Editing a minibinder against a Burkholderia ParB/Sulfiredoxin domain-containing protein

This site on a ParB/Sulfiredoxin domain-containing protein from Burkholderia mixes nonpolar side chains, charges and exposed backbone. A helical binder has to cover the greasy parts while compensating the polar groups for the water they lose. Every structure and outcome here is computed, and none is measured in an experiment.

Target sequence: MSNIMMREVRTKVRAGDIVMHETPRAARVRDLVTAYQNEEEIPPIRIGSEKRAHWKTGPRGMEESGHGYFLADGHHRLAAFIEVFGLDAQIDVLMRRPVSQGDLTESPLTA

Starting 71-residue binder, the first baseline: MKLSDIFSVEEAEKLSRLLKSMIEILDDMIIIIEAMKDNDPEAQREVEKLEKEFGNVIRIKSEFTQYLNEQ

Structure prediction before any mutation:
């Protein structure tokens, strides 16, 4: 097995496959909605490498609160993107992926 | 006792960012171990342990997120 490194890979994912853990601020979301509508360049958001179960405390212990990519950065951008384009639209992301030292070509990213 | 009785908003924001960083580290560790393993049962047990820790940190962060939402 080659040496394994983590790097960010630019790709697109369905916006609805990203799990938000923070409530975005409405005023900031509104500014970003306008930016998306005006086709301004907006940096890609940052997500984790794989879809995982996300948990919360329920009456009988931990229970699943969602299933998807962890959102590392970009809660306002994601909320604004969804408002403008919908949950099924593909959003630009930087996804963390393992990369072998000897294979630096882009690999398919699948769930 | 509520989190608002223990933590200020600023403290909760700092802790929420710290928990987010812990989640990122756990995610990376799981992926690295899975990529390096060759169906090793001991590596698989460590992955399961880390996945449980990932879930616990997500849960704890969600409590801080809820507190911050109520402010």
């Amino acid at each position: 097995m080659s040496n394994i490194m983590m790097r960010e890979v630019r790709t697109k994912v369905r916006a609805g496959d990203i799990v938000m853990h923070e409530t975005p601020r409405a005023a900031r979301v509104r500014d970003l909605v306008t930016a998306y509508q005006n086709e301004e360049e907006i940096p890609p958001i940052r997500i984790g490498s794989e879809k995982r179960a996300h948990w919360k405390t329920g009456p009988r212990g931990m229970e699943e609160s969602g299933h998807g990519y962890f959102l590392a950065d970009g809660h306002h951008r994601l909320a604004a993107f969804i408002e403008v384009f919908g949950l099924d639209a593909q959003i630009d992301v930087l996804m963390r992926r393992p990369v072998s030292q000897g294979d630096l070509t882009e690999s398919p990213l699948t769930a | 006792m509520k989190l608002s009785d223990i933590f200020s908003v600023e403290e909760a924001e700092k802790l929420s960012r710290l928990l987010k960083s812990m989640i990122e580290i756990l995610d990376d560790m799981i992926i690295i171990i899975e990529a390096m393993k060759d169906n090793d049962p001991e590596a698989q047990r460590e992955v399961e342990k880390l996945e449980k820790e990932f879930g616990n940190v997500i849960r704890i962060k969600s409590e801080f997120t809820q507190y911050l939402n109520e402010q």

1. The first mutant is p.Ala35His + p.Arg59Gln. Ala35, on binder helix 1, grazes target Ile4, while Arg59, on helix 2, lies against target Lys56, Thr57 and Met62. The pair is predicted to be advantageous and becomes the baseline. His35 rests on target Ile4 and Pro98, and Gln59 makes only light contact. Added packing or removing a positive charge beside target Lys56 could be responsible.

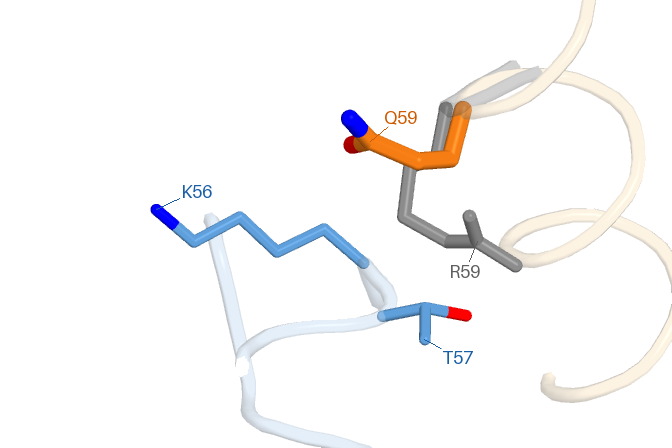
The p.Arg59Gln edit near target Lys56 and Thr57, with the old binder overlaid on the new pose (old side chain gray, new orange, target blue). Only one of the repeated predictions is pictured each time, with dashes for its possible hydrogen bonds; some don't hold up in repeat predictions, and the text doesn't count them.

2. In p.Asp28His + p.Phe54Asp, the original Asp28 touches target Met6 and forms a salt bridge with target Arg96, and Phe54 meets target Phe70. This mutant is predicted to be severely damaging. It cannot be placed reliably on the target, perhaps because it gives up both charge pairing and aromatic packing.

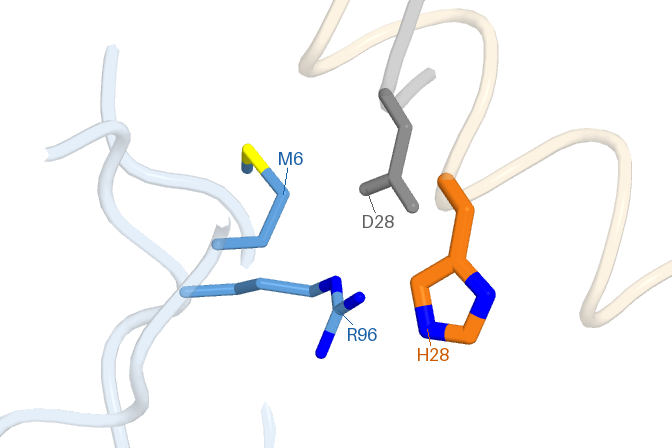
The p.Asp28His edit, overlaid on the earlier pose, with target Met6 and Arg96.

3. Both residues replaced in p.Ile30Gln + p.Glu51Asp lean on Arg52, in a target strand. The edits are predicted to be damaging. Asp51 forms a salt bridge with that arginine, but Gln30 hardly reaches it, so lost nonpolar contact may outweigh the new pairing.

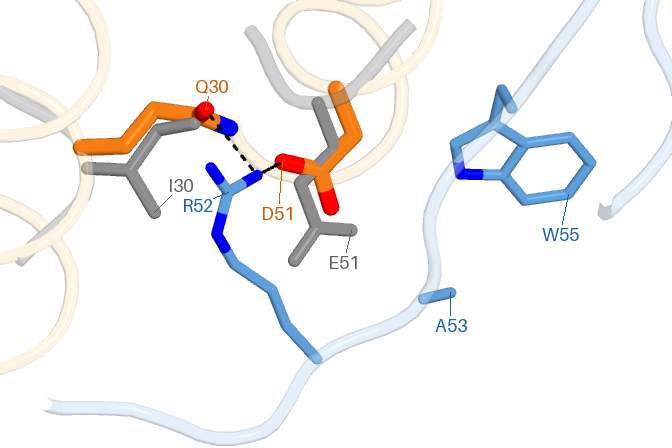
The p.Ile30Gln + p.Glu51Asp edits with target Arg52, Ala53 and Trp55.

4. The edit p.Ile58Ser changes a helix 2 residue seated against target His21 and Phe70. It is predicted to be strongly damaging, and no dependable binding arrangement emerges. Small, polar serine probably cannot cover these rings as isoleucine does.

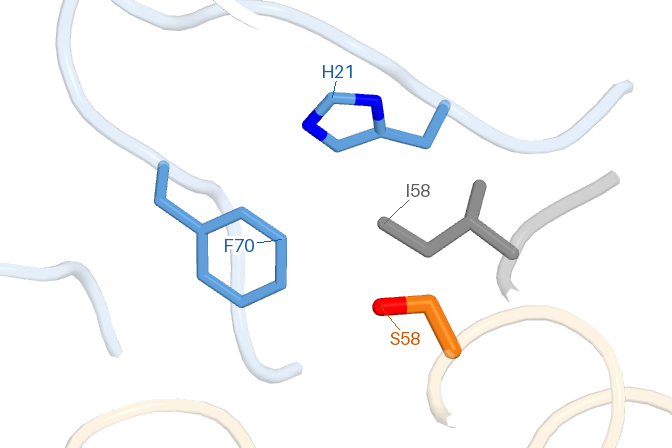
The p.Ile58Ser edit with target His21 and Phe70.

5. Next is p.Asp28Glu + p.Lys52Val. Asp28 contacts target Met6 and Arg96, and binder Lys52 lies along target Trp55 and Met62. The combination is predicted to be damaging. Glu28 keeps the salt bridge to target Arg96 but no longer packs against it, while Val52 leaves the tryptophan and only brushes target Met62. Either loss suggests that side-chain length matters.

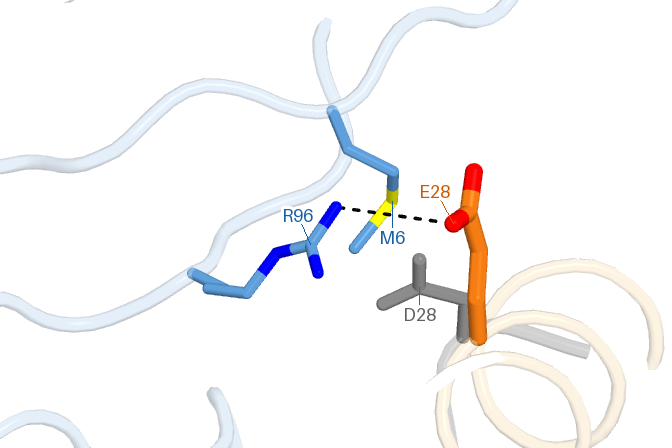
The p.Asp28Glu edit beside target Met6 and Arg96.

6. With p.Asp27Ser, helix 1 gives up an aspartate that pairs with target Arg52 and touches target Phe70. Predicted to be strongly advantageous, this mutant becomes the baseline. Ser27 stays against the ring, binder Glu34 and Glu51 now pair with the arginine, and binder Glu24 pairs with target Arg46. A likely gain is that no charge has to shed water beside the phenylalanine, while other acids satisfy the arginine.

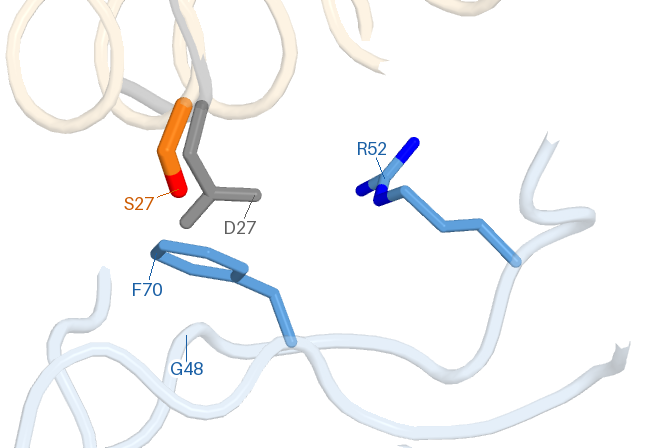
The p.Asp27Ser edit with target Gly48, Arg52 and Phe70.

7. In p.Ser62Tyr + p.Gln66Ser, binder Ser62 starts in faint contact with target His21 and Glu22, and Gln66 has no consistent partner. The result is predicted to be damaging. Tyr62 lies on target Glu22 and hydrogen-bonds to target Thr23, while Ser66 stays unengaged. These contacts do not explain the decline.

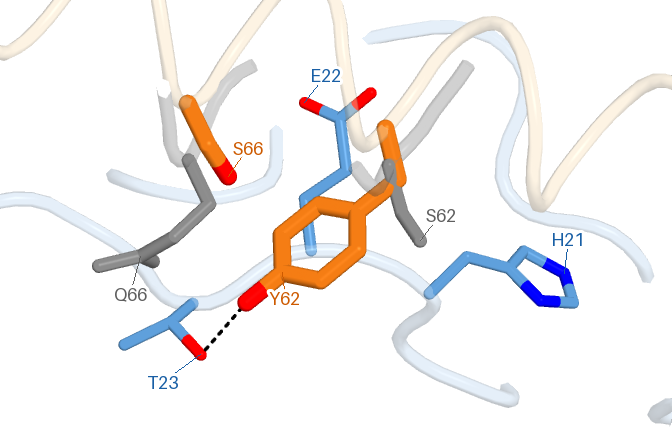
The p.Ser62Tyr + p.Gln66Ser edits with target His21, Glu22 and Thr23.

8. The mutant p.Glu24Pro + p.Ile58His replaces the acid paired with target Arg46 and the isoleucine on target His21 and Phe70. It is predicted to be severely damaging. His58 still meets both rings, but Pro24 has no lasting contact, the binder shifts, and its Lys20 loses a salt bridge to target Asp73. Proline may distort helix 1, and histidine may be too polar for its site.

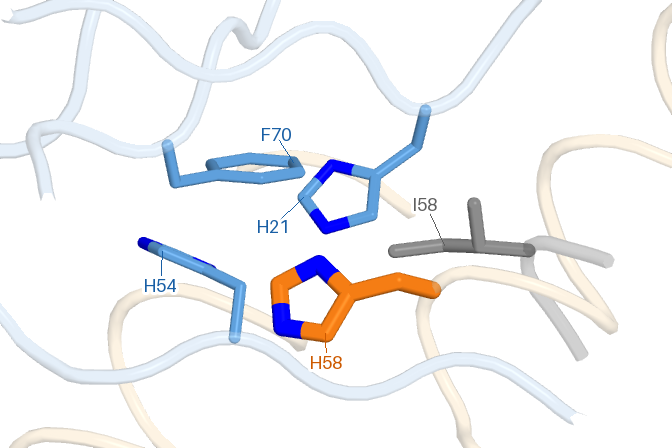
The p.Ile58His edit among target His21, His54 and Phe70.

9. On its own, p.Ile32Met alters a helix 1 residue resting on target Met6. The edit is predicted to be tolerated, with essentially no change, and is not kept. Met32 reaches both target Ile4 and Met6, apparently doing much the same nonpolar job.

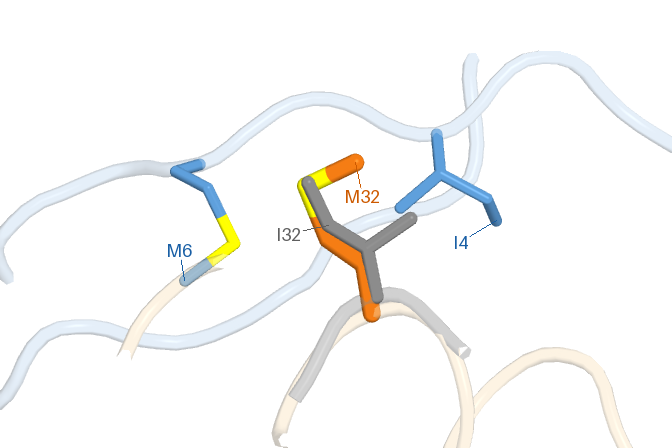
The p.Ile32Met edit with target Ile4 and Met6.

10. Before p.Ile31Gln + p.Gln59Glu, Ile31 sits against target Met6 and Pro98, and Gln59 skims target Lys56 and Thr57. Together the edits are predicted to be advantageous, and both enter the baseline. Gln31 keeps the packing and hydrogen-bonds to the backbone and side chain of target Ser49. Glu59 bonds likewise to target Thr57 and lies against target Lys56, whose charge it complements. Either set of polar interactions could supply the gain.

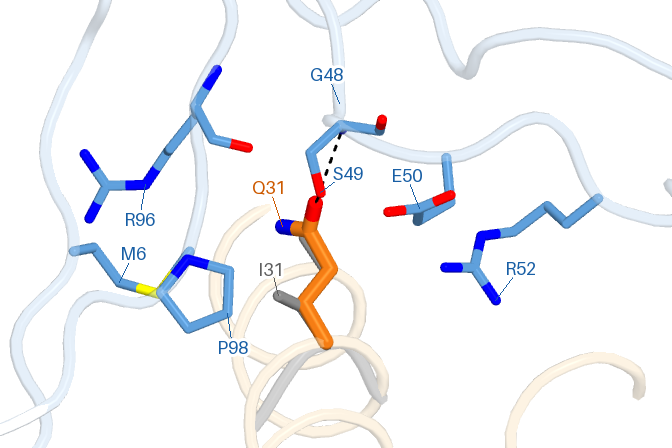
The p.Ile31Gln edit amid target Met6, Ser49, Pro98 and neighbors.

11. The pair p.Glu24Tyr + p.Ile32Met changes the partner of target Arg46 and an isoleucine now touching target Ile4 and Met6. It is predicted to be damaging. Met32 retains those contacts, while Tyr24 trades the salt bridge for packing and a backbone hydrogen bond at target Ala72. Since Met32 alone is tolerated on the previous baseline, the lost charge pair is the likelier cause.

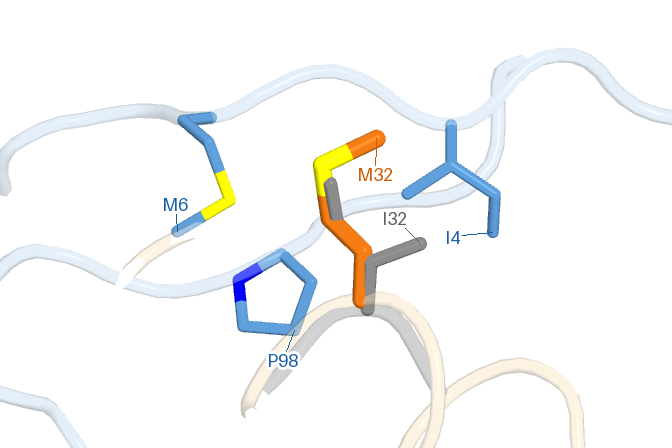
The p.Ile32Met edit near target Ile4, Met6 and Pro98.

12. The same residues, with the same starting contacts, change in p.Glu24Trp + p.Ile32Tyr. These edits are predicted to be strongly damaging. Trp24 spreads over target Arg46, Ala72 and Arg96 without a salt bridge, and Tyr32 moves to target Met5. Binder Gln31 loses target Pro98, and binder His35 loses target Ile4 and Ser100, suggesting that the bulky rings unsettle helix 1.

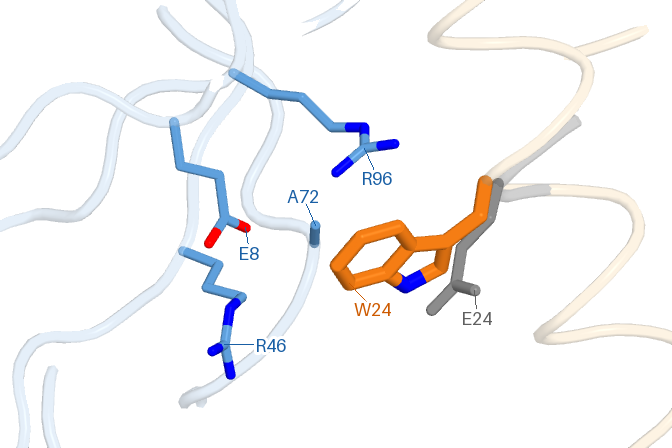
The p.Glu24Trp edit with target Glu8, Arg46, Ala72 and Arg96.

13. In p.Ser27Asn + p.Gln31Ile, the outgoing serine touches target Phe70 and the glutamine bonds to target Ser49. The mutant is predicted to be damaging. Both replacements keep their packing, but the bonds to Ser49 vanish, as does the one from binder His35 to target Ser100. This fits a useful role for Gln31, although the larger Asn27 may contribute.

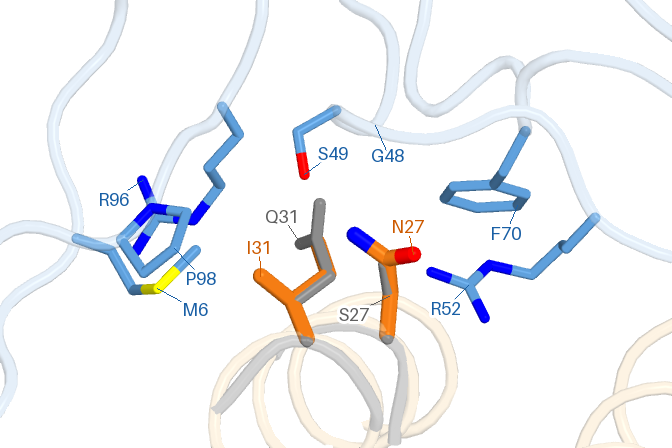
The p.Ser27Asn + p.Gln31Ile edits with target Met6, Ser49, Phe70, Pro98 and neighbors.

14. For p.Val47Ile + p.Ser62Ala, Val47 begins at the fringe of target Arg52, and binder Ser62 bonds to the backbone of target His21. The pair is predicted to be tolerated, leaving the baseline unchanged. Both new residues make only glancing contact, and binder Glu48 picks up target Trp55. The serine's hydrogen bond seems dispensable, or its loss is offset.

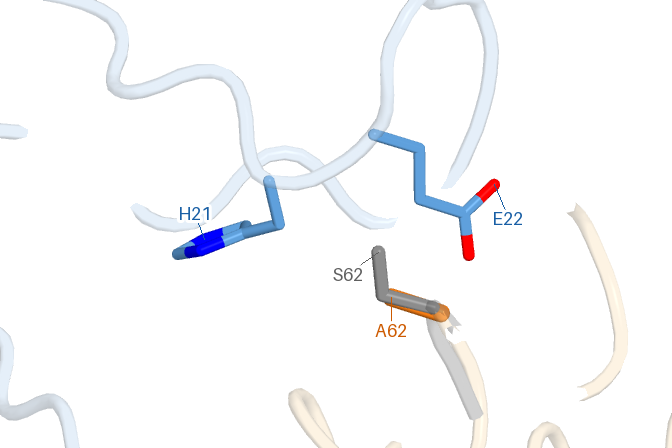
The p.Ser62Ala edit beside target His21 and Glu22.

15. The edits p.Glu51Asn + p.Lys61Tyr replace helix 2 residues that form salt bridges with target Arg52 and Glu22, respectively. The effect is predicted to be severely damaging. Asn51 turns to target Trp55 and the Ala53 backbone, and Tyr61 hydrogen-bonds to target Glu22, which binder Thr65 no longer contacts. Neutral hydrogen bonds appear to be poor substitutes for one or both charge pairs.

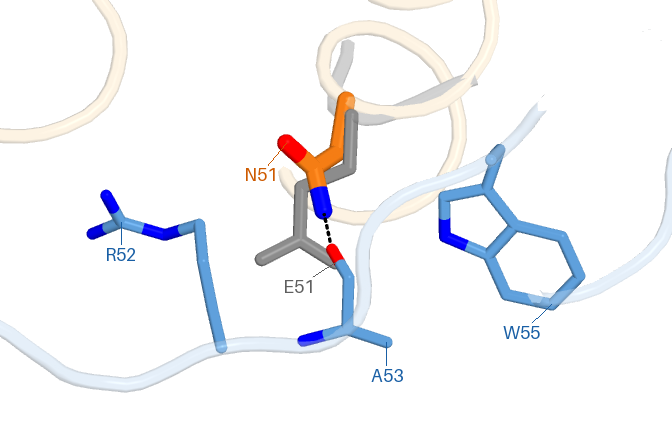
The p.Glu51Asn edit with target Arg52, Ala53 and Trp55.

16. The single edit p.Glu59Leu exchanges the acid that lies against target Lys56 and bonds to target Thr57. It is predicted to be strongly damaging. Leu59 contacts target Lys56 and Met62, but its side chain cannot hydrogen-bond. This isolates position 59 and suggests that its polar bonds, its charge or both matter more than nonpolar contact.

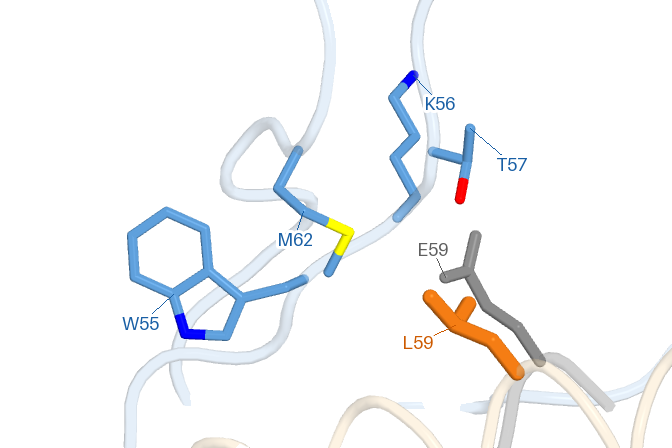
The p.Glu59Leu edit with target Trp55, Lys56, Thr57 and Met62.

17. In p.Glu34Gln + p.Asn69Tyr, the original Glu34 pairs with target Arg52, and Asn69 rests on target Arg25. This combination is predicted to be damaging. Tyr69 keeps the same partner, while Gln34 reduces the salt bridge to a hydrogen bond. Lost charge is a plausible cause, though the tyrosine cannot be excluded.

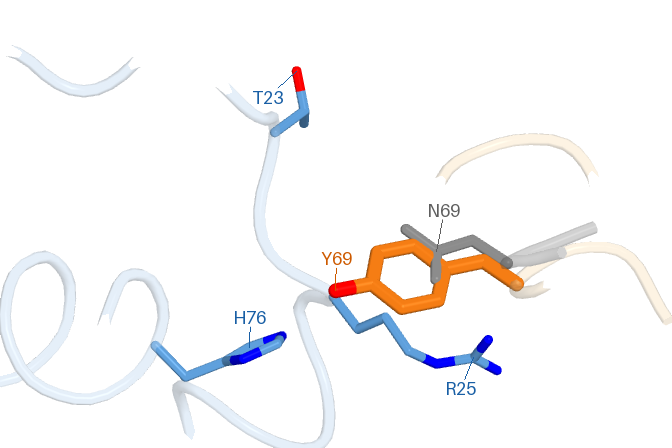
The p.Asn69Tyr edit near target Thr23, Arg25 and His76.

18. The mutant p.His35Tyr + p.Asn69Trp replaces a histidine touching target Ile4, Pro98 and Ser100, along with the asparagine on target Arg25. It is predicted to be damaging. Tyr35 adds target Val99, and Trp69 adds target Thr23, Pro24 and His76. The broader contact gives no clear explanation for the outcome.

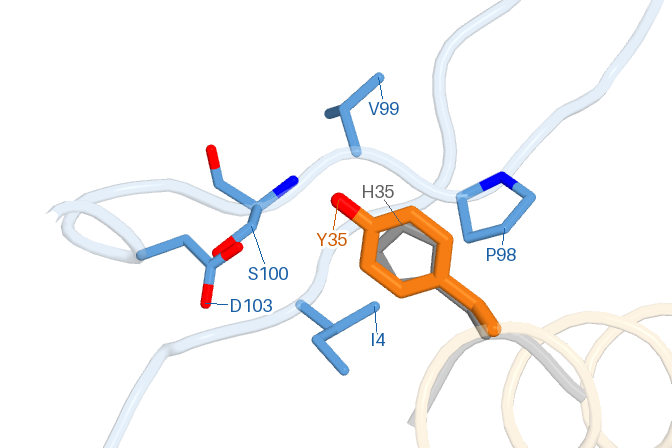
The p.His35Tyr edit with target Ile4, Pro98, Val99, Ser100 and Asp103.

19. With p.Glu59Asn + p.Thr65Tyr, the binder changes residues hydrogen-bonded to target Thr57 and Glu22, respectively. The pair is predicted to be severely damaging. Asn59 touches only target Lys56, and Tyr65 swaps its bond to Glu22 for one to the target Thr23 backbone. As with leucine at 59, losing Thr57 and the negative charge probably hurts, although Tyr65 may share the blame.

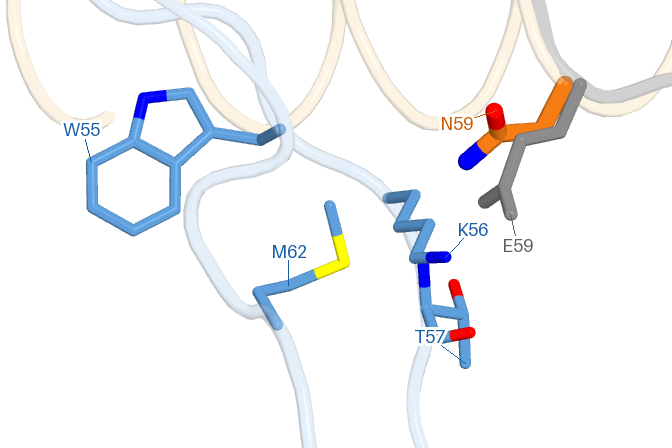
The p.Glu59Asn edit with target Trp55, Lys56, Thr57 and Met62.

The best design overall is mutant 10, which differs from the start by p.Asp27Ser + p.Ile31Gln + p.Ala35His + p.Arg59Glu. Together these edits are predicted to be strongly advantageous, and the interface is modelled with confidence.

Final sequence: MKLSDIFSVEEAEKLSRLLKSMIEILSDMIQIIEHMKDNDPEAQREVEKLEKEFGNVIEIKSEFTQYLNEQ

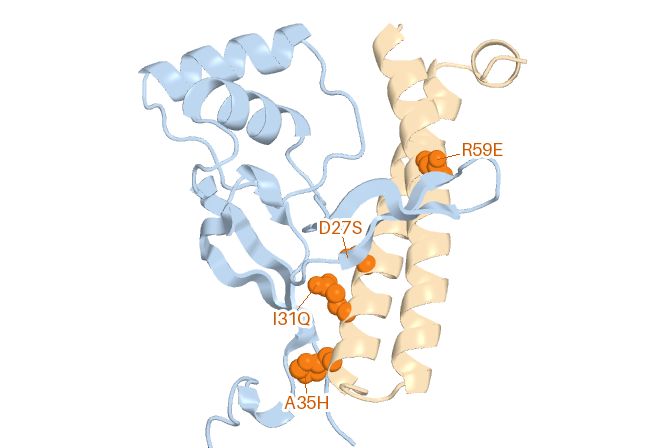
The final complex, with the target pale blue, the binder pale orange and side chains that differ from the start as orange spheres.

On binder helix 1, the predictions favor small, neutral Ser27 beside target Phe70, with acids at 24, 28 and 34 facing target Arg46, Arg96 and Arg52. They also favor Gln31, which both packs and bonds to target Ser49, isoleucine or methionine at 32 against target Ile4 and Met6, and His35 by target Pro98.

On helix 2, they favor nonpolar Ile58 on target His21 and Phe70, and Glu59 at target Lys56 and Thr57. Binder Glu51 and Lys61 complement target Arg52 and Glu22, and the long binder Lys52 reaches target Trp55. Single edits support the preferences at 27, 32, 58 and 59, while the rest are inferred from paired edits. The predictions argue against aspartate at 27, polar residues at 58, proline within helix 1, neutralizing the remaining salt bridges, and adding large aromatic rings merely to widen contact.